# An antibody Fv against peptidyl-tRNA hydrolase

The site on peptidyl-tRNA hydrolase posed a problem of mixed chemistry. A stretch rich in carboxylates and glutamine amides lay alongside lysines and a patch of nonpolar side chains. An antibody covering it had to match the nonpolar surface while compensating the polar groups for the water they gave up.

Target sequence: MALKLYIAVLDEMPDFMVPTLVAHAVLAAHLQFVQDADAESYKNWLEHSFRKVVVKVNQKEFDKIAQLKCYLGHESTVLDAKKSCAVVFPISQDTIPNVLKFAKMWKPMLN

Starting antibody: VH: EVQLVESGGGLVQPGGSLRLSCAASGYTFSGGYLHWVRQAPGKGLEWVGYNFPSSGITNYNEKFKGRFTISSDKSKNTAYLQMNSLRAEDTAVYYCSRERSANSLGYWGQGTLVTVSS VL: DIQMTQSPSSLSASVGDRVTITCRASQAVSNFLAWYQQKPGKAPKLLIYSASTLQTGVPSRFSGSGSGTDFTLTISSLQPEDFATYYCQEGLWIPNTFGQGTKVEIK

Predicted structure:
């Protein structure tokens, strides 16, 4: 309801790689976020909301999202292994930064 | 009980280097974000950066990147702040702090004073 | 970088007074807002995190409210030991930014 975990994927990432990239990034982010003994807000999201949103962003948007509290992931075989996925620490949608608020849902290219 | 003890502060000349240490106990060191914050005499608080010891992930206030390096040694439960090319404006008390949640800083050391003066 | 602006910069109040300190962020920080108390010669002490959650061991006369860009710390009945400087801090953006501080003096 109120808390969502945003996953921003760089629009340069080949579509077929995105499912695996997101899966790896979310798992790695979880292992980091849950290890904090005092991660009360993360655990609250984990137990109650558990909502995730995957958004597709250009490089300018990605660079701004990377300034948020997040885990940064990459795929070692493309884009010279640059950071291409950002898993943002769970935040309330009511007071969300504009760069996430107006980001478009990830969708593969059709045709 | 969470305890953090900074050490390594002192007097140094401009252009010099110092390495600060933060010895941590009372929690799982590898599982907590550890931050560095400084405070110039009579001034407010300024965030330097953090490290997450289990992954080695660091983030810096860009103002210090290139001169300051944050690291940790899990085997010693110790975080480090390496400061190079020091300037007079770097004179401050340097604190290490363990994150409570969402970059809030719940546990603080006593601080160590760094004085940069010719 | 996010600017965090506290008001007032200083205040004087009597024991028993209700004290209100405000903090404004230049961009939305969700509820990633903390309040700290610092006494001379001591490290800061966390009072409130996540905008309104009281840290363990902090007296209930302290409370926090707000979200997004506008936040308030309230001391419902000021005590002599509350003489200190208070800082807000946002934790959503890199770099994390502290407000400039509010000095509270007890009459």
């Amino acid at each position: 309801m109120a808390l969502k975990l945003y996953i921003a994927v760089l629009d340069e990432m080949p579509d077929f790689m995105v499912p695996t990239l997101v899966a790896h990034a979310v798992l790695a982010a979880h292992l980091q976020f849950v290890q904090d003994a005092d991660a009360e807000s993360y655990k609250n999201w984990l137990e109650h909301s558990f909502r995730k949103v995957v958004v597709k962003v250009n490089q300018k948007e990605f660079d701004k999202i990377a300034q948020l509290k997040c885990y940064l992931g990459h795929e070692s075989t493309v884009l010279d292994a640059k950071k291409s996925c950002a898993v943002v620490f769970p935040i309330s949608q009511d007071t969300i930064p504009n760069v996430l608020k107006f980001a478009k849902m990830w969708k593969p290219m059709l045709n | 009980e969470v305890q953090l003890v900074e050490s390594g502060g002192g007097l140094v000349q401009p252009g010099g280097s110092l390495r600060l240490s933060c010895a941590a106990s009372g929690y799982t060191f590898s599982g907590g974000y550890l931050h560095w914050v400084r405070q110039a005499p009579g001034k407010g608080l300024e965030w330097v950066g953090y490290n997450f010891p289990s992954s080695g992930i660091t983030n810096y206030n860009e103002k210090f990147k290139g001169r300051f390096t944050i690291s940790s040694d899990k085997s010693k439960n110790t975080a480090y702040l390496q400061m190079n090319s020091l300037r007079a404006e770097d004179t401050a008390v340097y604190y290490c702090s363990r994150e409570r949640s969402a970059n809030s800083l719940g546990y603080w050391g006593q601080g160590t004073l760094v004085t940069v003066s010719s | 970088d996010i600017q965090m602006t506290q008001s007032p910069s200083s205040l004087s109040a009597s024991v028993g007074d209700r004290v209100t300190i405000t903090c404004r962020a230049s961009q939305a920080v969700s509820n990633f807002l903390a309040w700290y108390q610092q006494k001379p010669g001591k490290a800061p002490k966390l009072l409130i995190y996540s905008a309104s959650t009281l840290q363990t061991g902090v007296p209930s006369r302290f409370s926090g409210s707000g979200s997004g860009t506008d936040f308030t710390l309230t001391i419902s009945s000021l005590q002599p030991e509350d003489f200190a400087t208070y800082y807000c801090q946002e934790g959503l953006w890199i770099p994390n930014t502290f407000g400039q501080g509010t000095k509270v003096e007890i009459k």

The structures and binding changes described here were computational predictions, not experimental observations. Residues are numbered sequentially along each chain.

In the starting model, the heavy chain faced the target from Gln32 to Glu40. The light chain covered target Gln67, Leu68, Phe89, Thr95 and Pro97, and both chains reached Lys69. Each design was made from, and compared with, the best sequence so far, called the parent sequence.

Design 1. Heavy-chain Gly31 was changed to Tyr, and heavy-chain Arg100 to Lys. The glycine had shared a backbone hydrogen bond with target Asp36, while the arginine had formed salt bridges with Asp38 and Glu40 and bonded to the Asp38 backbone. The design ranked lower and could not be placed reliably on the target. Lysine may have lacked the guanidinium's spread of donors, or tyrosine may have strained the loop, but these effects could not be separated.

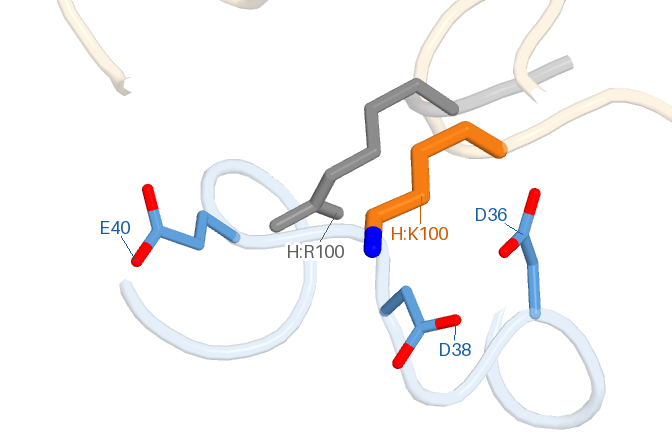
Heavy-chain Arg100 to Lys near target Asp36, Asp38 and Glu40, with the old side chain gray, the new one orange and target residues blue. The close-ups each come from a single predicted structure, whose polar contacts are dashed; the text goes by what most predictions agree on, which may be fewer bonds.

Design 2. Light-chain Phe32, which had rested against target Phe89, was changed to Asn. Predicted affinity decreased, and no dependable binding geometry emerged. A small polar amide was probably a poor replacement for contact between aromatic rings.

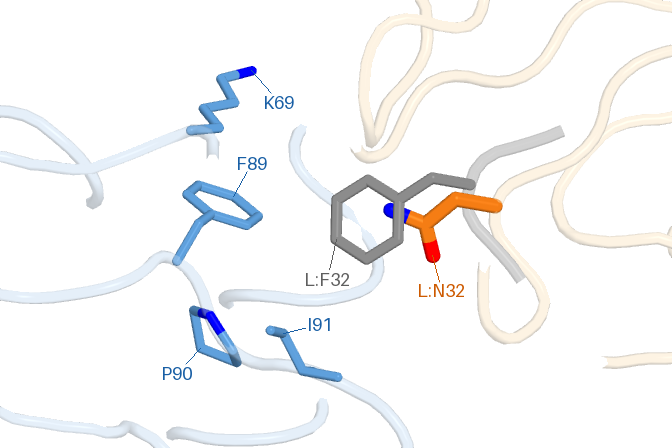
Light-chain Phe32 to Asn, with target Lys69, Phe89, Pro90 and Ile91.

Design 3. Heavy-chain Tyr33 and light-chain Phe32 were both changed to His. The tyrosine had lain against target Gln32 and hydrogen-bonded to it, and the phenylalanine had met Phe89. The pair came out behind in the prediction, with an uncertain interface. The smaller, more polar imidazole may have been inadequate at either position or both.

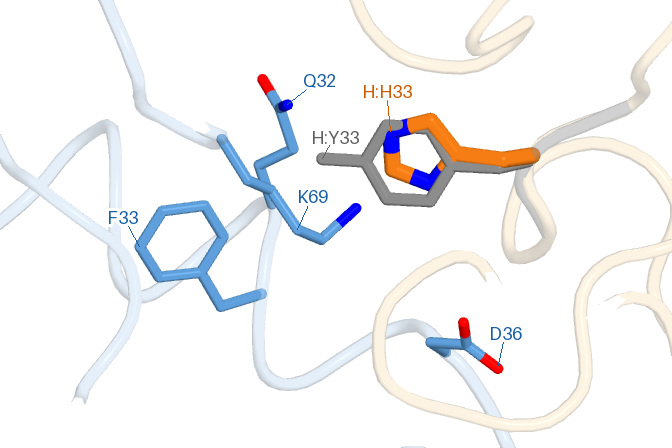
Heavy-chain Tyr33 to His, overlaid on the parent's pose, with target Gln32, Phe33, Asp36 and Lys69.

Design 4. Heavy-chain Phe52 to Tyr added a hydroxyl to a ring that had leaned on target Gln32. This design ranked lower. Its contacts could not be established, although burying a hydroxyl without a partner would be one plausible cost.

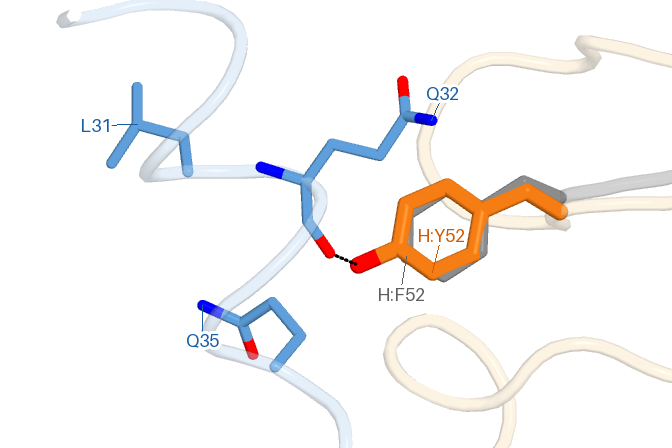
Heavy-chain Phe52 to Tyr, with target Leu31, Gln32 and Gln35.

Design 5. Light-chain Ile94 was changed to Tyr. The isoleucine had touched target Gln67 and shared a backbone hydrogen bond with it. Predicted affinity increased greatly, and this became the parent sequence. Tyrosine kept those interactions and extended across target Leu68 and Lys69. The broader coverage may have helped outweigh losses elsewhere: the hydrogen bond from heavy-chain Asn103 to target Lys69, and the packing of light-chain Ser30 against target Thr95.

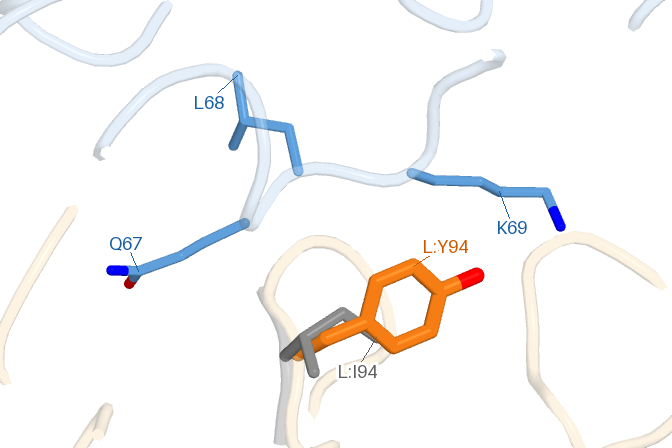
Light-chain Ile94 to Tyr, with target Gln67, Leu68 and Lys69.

Design 6. Light-chain Trp93, whose indole had spanned target Lys64, Gln67, Leu68 and Pro97, was changed to Phe. The prediction put this design behind its parent. Phenylalanine reached only Leu68 and Pro97, and neighboring light-chain Tyr94 no longer lay against target Gln67. The smaller ring apparently could not cover the whole patch.

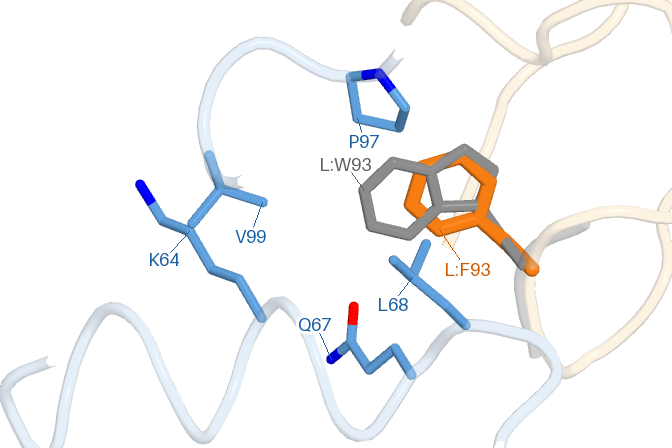
Light-chain Trp93 to Phe, with target Lys64, Gln67, Leu68 and Pro97.

Design 7. Heavy-chain Ser101, which had only grazed target Asp38, was changed to Tyr. The design ranked far lower and had no well-defined placement. A bulky ring may have been hard to accommodate so near the target's acidic loop.

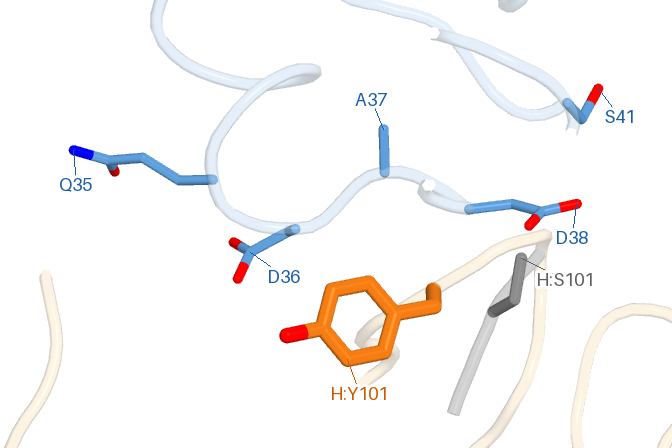
Heavy-chain Ser101 to Tyr, with target Gln35 through Asp38 and Ser41.

Design 8. Light-chain Gly91 was changed to Asp, at a position that had made marginal contact with target Lys69. Predicted affinity decreased sharply. No trustworthy complex showed whether the charges could pair. The loop may have needed glycine's flexibility, or lacked room for a carboxylate.

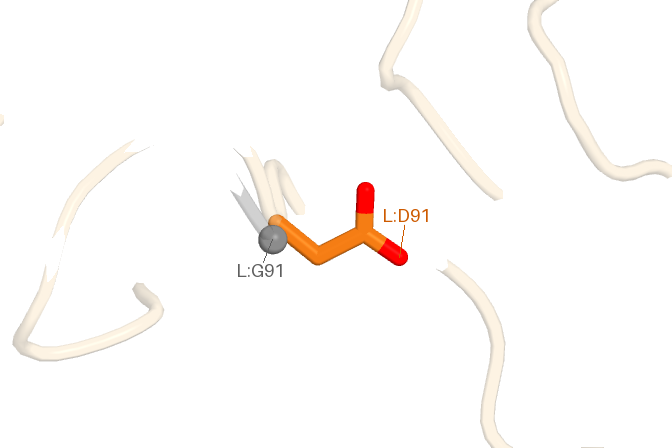
Light-chain Gly91 to Asp, with no target residue near enough to be drawn.

Design 9. Heavy-chain Ala102 to Val was combined with heavy-chain Asn103 to Lys. Both original residues had been in faint contact with target Lys69. The design came out far behind in the prediction, and its orientation was unresolved. Repulsion between the lysines and crowding by the branched valine were both possible causes.

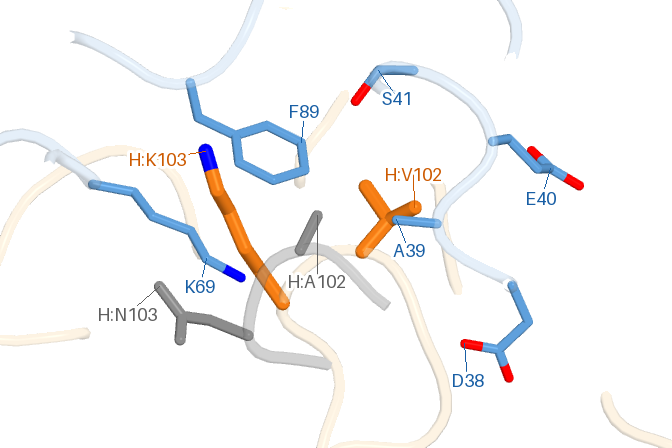
Heavy-chain Ala102 to Val and Asn103 to Lys, with target Asp38 through Ser41, Lys69 and Phe89.

Design 10. Light-chain Tyr94 to Phe removed the hydroxyl from the ring covering target Gln67, Leu68 and Lys69. A large decrease in predicted affinity followed. Yet phenylalanine retained the same packing and the backbone hydrogen bond to Gln67, so the contacts did not explain the result. The comparison suggested that the hydroxyl mattered and that an aromatic ring alone was insufficient.

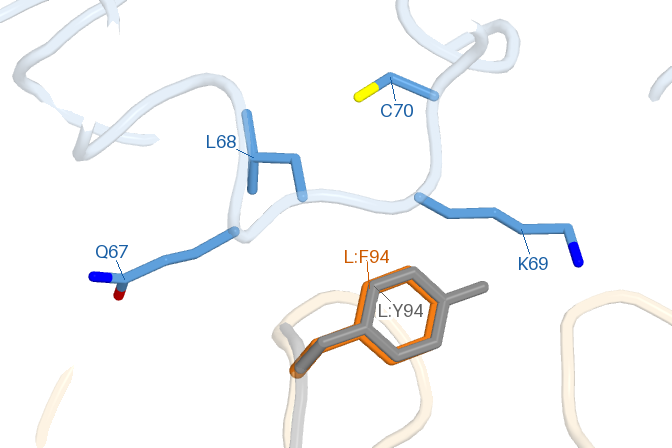
Light-chain Tyr94 to Phe, with target Gln67, Leu68, Lys69 and Cys70.

Design 11. Heavy-chain Arg98 was changed to His. Although paired with target Asp38 in the starting model, the arginine had merely brushed Ala37 in the current parent. The ranking was essentially unchanged, and the substitution was not kept. Histidine brushed Ala37 too, while packing was lost between heavy-chain Phe52 and target Gln32, and between light-chain Tyr94 and target Gln67. Arginine seemed to have been contributing little in this background.

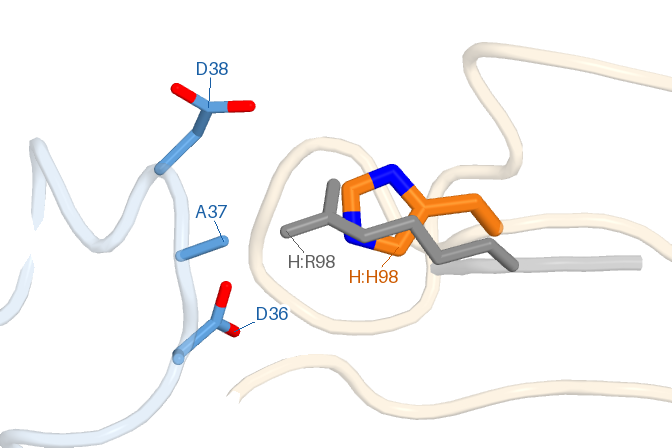
Heavy-chain Arg98 to His, with target Asp36, Ala37 and Asp38.

Design 12. Heavy-chain Arg100, which had held a salt bridge with target Glu40, was changed to His. Predicted affinity decreased. Histidine lost the bridge and only skimmed target Asp38 and Ala39. Being shorter and mostly uncharged at neutral pH, it was probably ill suited to this acidic surface.

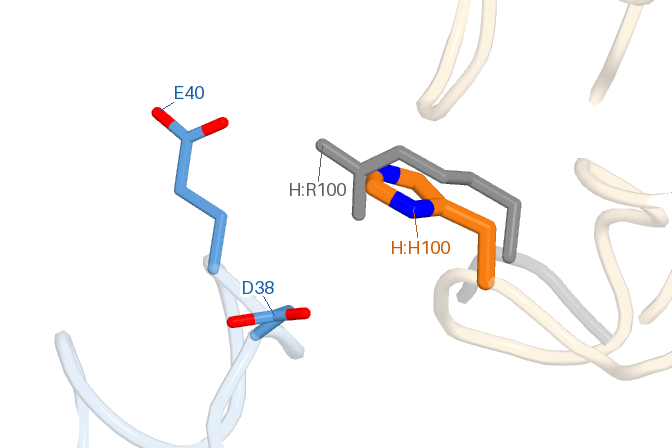
Heavy-chain Arg100 to His, with target Asp38 and Glu40.

Design 13. Heavy-chain Tyr50, just within reach of target Gln32, was changed to Phe. The design came out about level in the prediction, and the parent sequence was retained. Phenylalanine made no persistent target contact, suggesting that this peripheral hydroxyl mattered little.

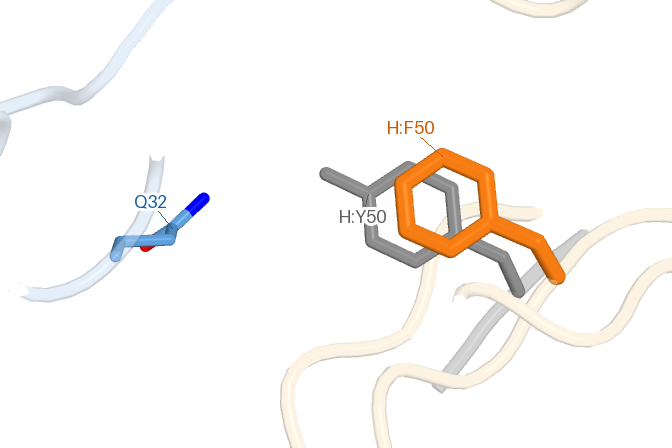
Heavy-chain Tyr50 to Phe, with target Gln32.

Design 14. Heavy-chain Tyr33 to Met accompanied light-chain Tyr94 to Ser. The first tyrosine had hydrogen-bonded to target Gln32, and the second had covered Gln67 through Lys69. This combination ranked far lower, without a reliable bound structure. Methionine lacked the phenolic donor, and serine's hydroxyl came without a ring, so either substitution could have contributed.

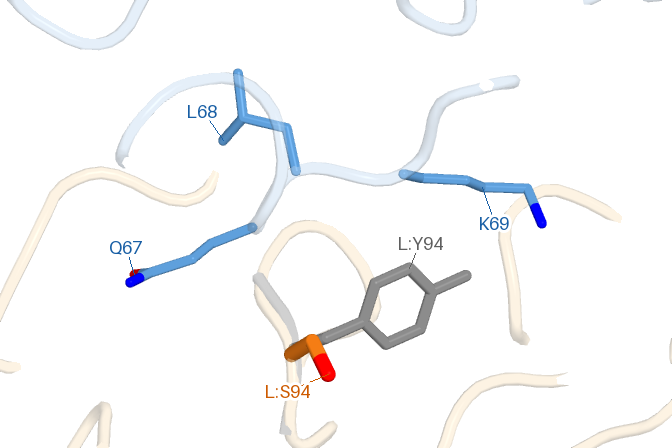
Light-chain Tyr94 to Ser, with target Gln67, Leu68 and Lys69.

Design 15. Heavy-chain Tyr33 to Ile and light-chain Tyr94 to Arg replaced the same partners of target Gln32 and Gln67 through Lys69. Predicted affinity decreased steeply, and the new contacts remained uncertain. The isoleucine side chain could not hydrogen-bond, and arginine may have brought positive charge too near target Lys69. Neither effect was tested alone.

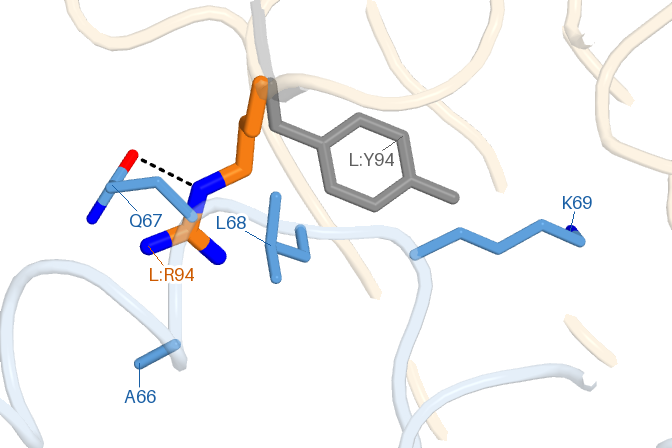
Light-chain Tyr94 to Arg, with target Ala66 through Lys69.

Design 16. Light-chain Leu92 was changed to Phe. Leucine had nestled among target Leu68, Ile91 and Pro97, with its backbone hydrogen-bonded to that of Lys69. The design fell far behind in the prediction and gave no convincing complex. A larger, rigid ring may have fitted this nonpolar patch poorly and disturbed the backbone pairing.

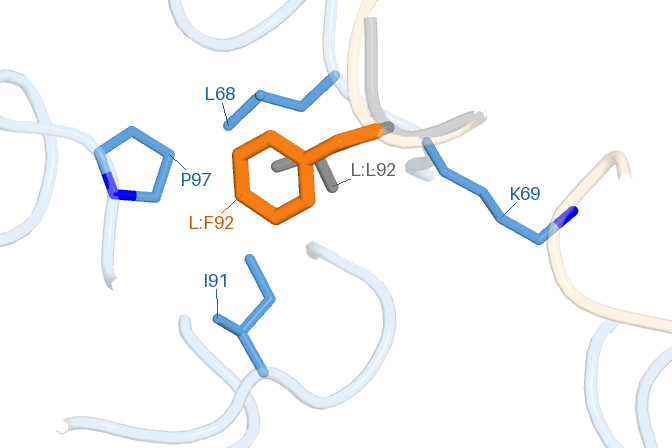
Light-chain Leu92 to Phe, overlaid on the parent's pose, with target Leu68, Lys69, Ile91 and Pro97.

Design 17. Heavy-chain Gly31 was changed to Ser, and heavy-chain Arg98 to Lys. The glycine had lightly touched target Gln35, Asp36 and Ala37, and the arginine only Ala37. The design ranked higher, and both substitutions entered the parent sequence. Serine kept the same light contacts, whereas lysine formed a salt bridge with target Asp38. That ion pair, which histidine had not made, offered a likely explanation, but a contribution from serine could not be excluded.

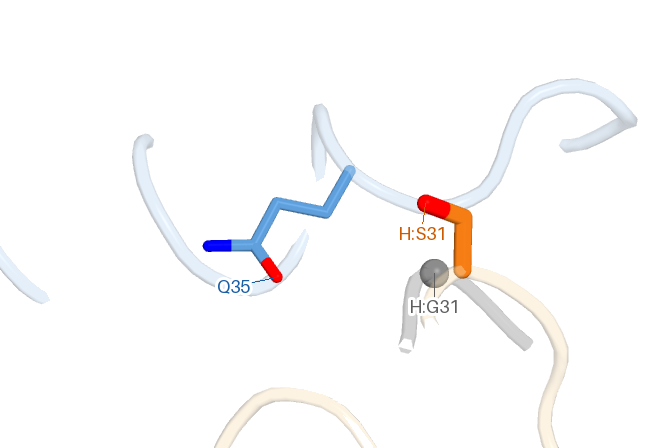
Heavy-chain Gly31 to Ser, with target Gln35.

Design 18. Heavy-chain Ser101, by now in loose contact with target Asp38 through Ser41, was changed to Asp. The design came out far ahead in the prediction and was kept. Aspartate settled against target Ala39, Glu40 and Ser41, hydrogen-bonding to the backbone of Glu40 and Ser41 and to the Ser41 side chain. Elsewhere, heavy-chain Ser55 gained a hydrogen bond to target Gln32, heavy-chain Ile57 packed against that glutamine, and light-chain Ser30 bonded to the target's Ser92 backbone. Glu40 and Ser41 began a helix, where exposed backbone NH groups commonly favor a short carboxylate. Such capping, which tyrosine was poorly shaped to provide, probably outweighed repulsion from Glu40.

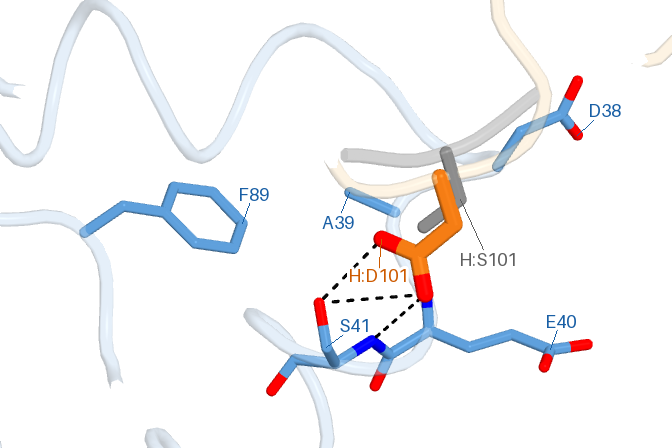
Heavy-chain Ser101 to Asp, with target Asp38 through Ser41 and Phe89.

Design 18 was the best overall, ranking far higher than the starting antibody, with a confidently predicted interface. It carried light-chain Ile94 to Tyr, together with heavy-chain Gly31 to Ser, Arg98 to Lys and Ser101 to Asp.

Final antibody: VH: EVQLVESGGGLVQPGGSLRLSCAASGYTFSSGYLHWVRQAPGKGLEWVGYNFPSSGITNYNEKFKGRFTISSDKSKNTAYLQMNSLRAEDTAVYYCSKERDANSLGYWGQGTLVTVSS VL: DIQMTQSPSSLSASVGDRVTITCRASQAVSNFLAWYQQKPGKAPKLLIYSASTLQTGVPSRFSGSGSGTDFTLTISSLQPEDFATYYCQEGLWYPNTFGQGTKVEIK

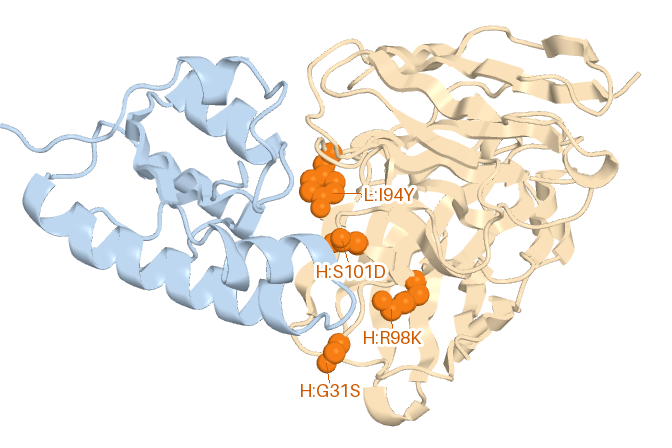
The final complex, with the target pale blue, the antibody pale orange and the side chains that differ from the start as orange spheres.

On the light chain, the predictions favored closely fitted packing. Tyr94 lay along target Leu68 and Lys69, Trp93 spread from Lys64 to Pro97, Leu92 sat among Leu68, Ile91 and Pro97, and Phe32 met Phe89. Backbone hydrogen bonds from light-chain positions 92 and 94 accompanied this packing. Similar side chains were not interchangeable, since phenylalanine ranked lower at each of positions 92, 93 and 94.

On the heavy chain, the predictions favored well-placed polar groups. These were long cations at positions 98 and 100 for target Asp38 and Glu40, and a short carboxylate at 101 for the start of the target helix, despite the acidic surroundings. Heavy-chain Tyr33 and Phe52 remained the preferred partners of target Gln32, although Tyr33 was never varied alone. The clearest substitutions to avoid were a bulky ring at heavy-chain 101, histidine at heavy-chain 100, aspartate in place of light-chain Gly91, and smaller replacements for the light chain's contacting aromatic side chains.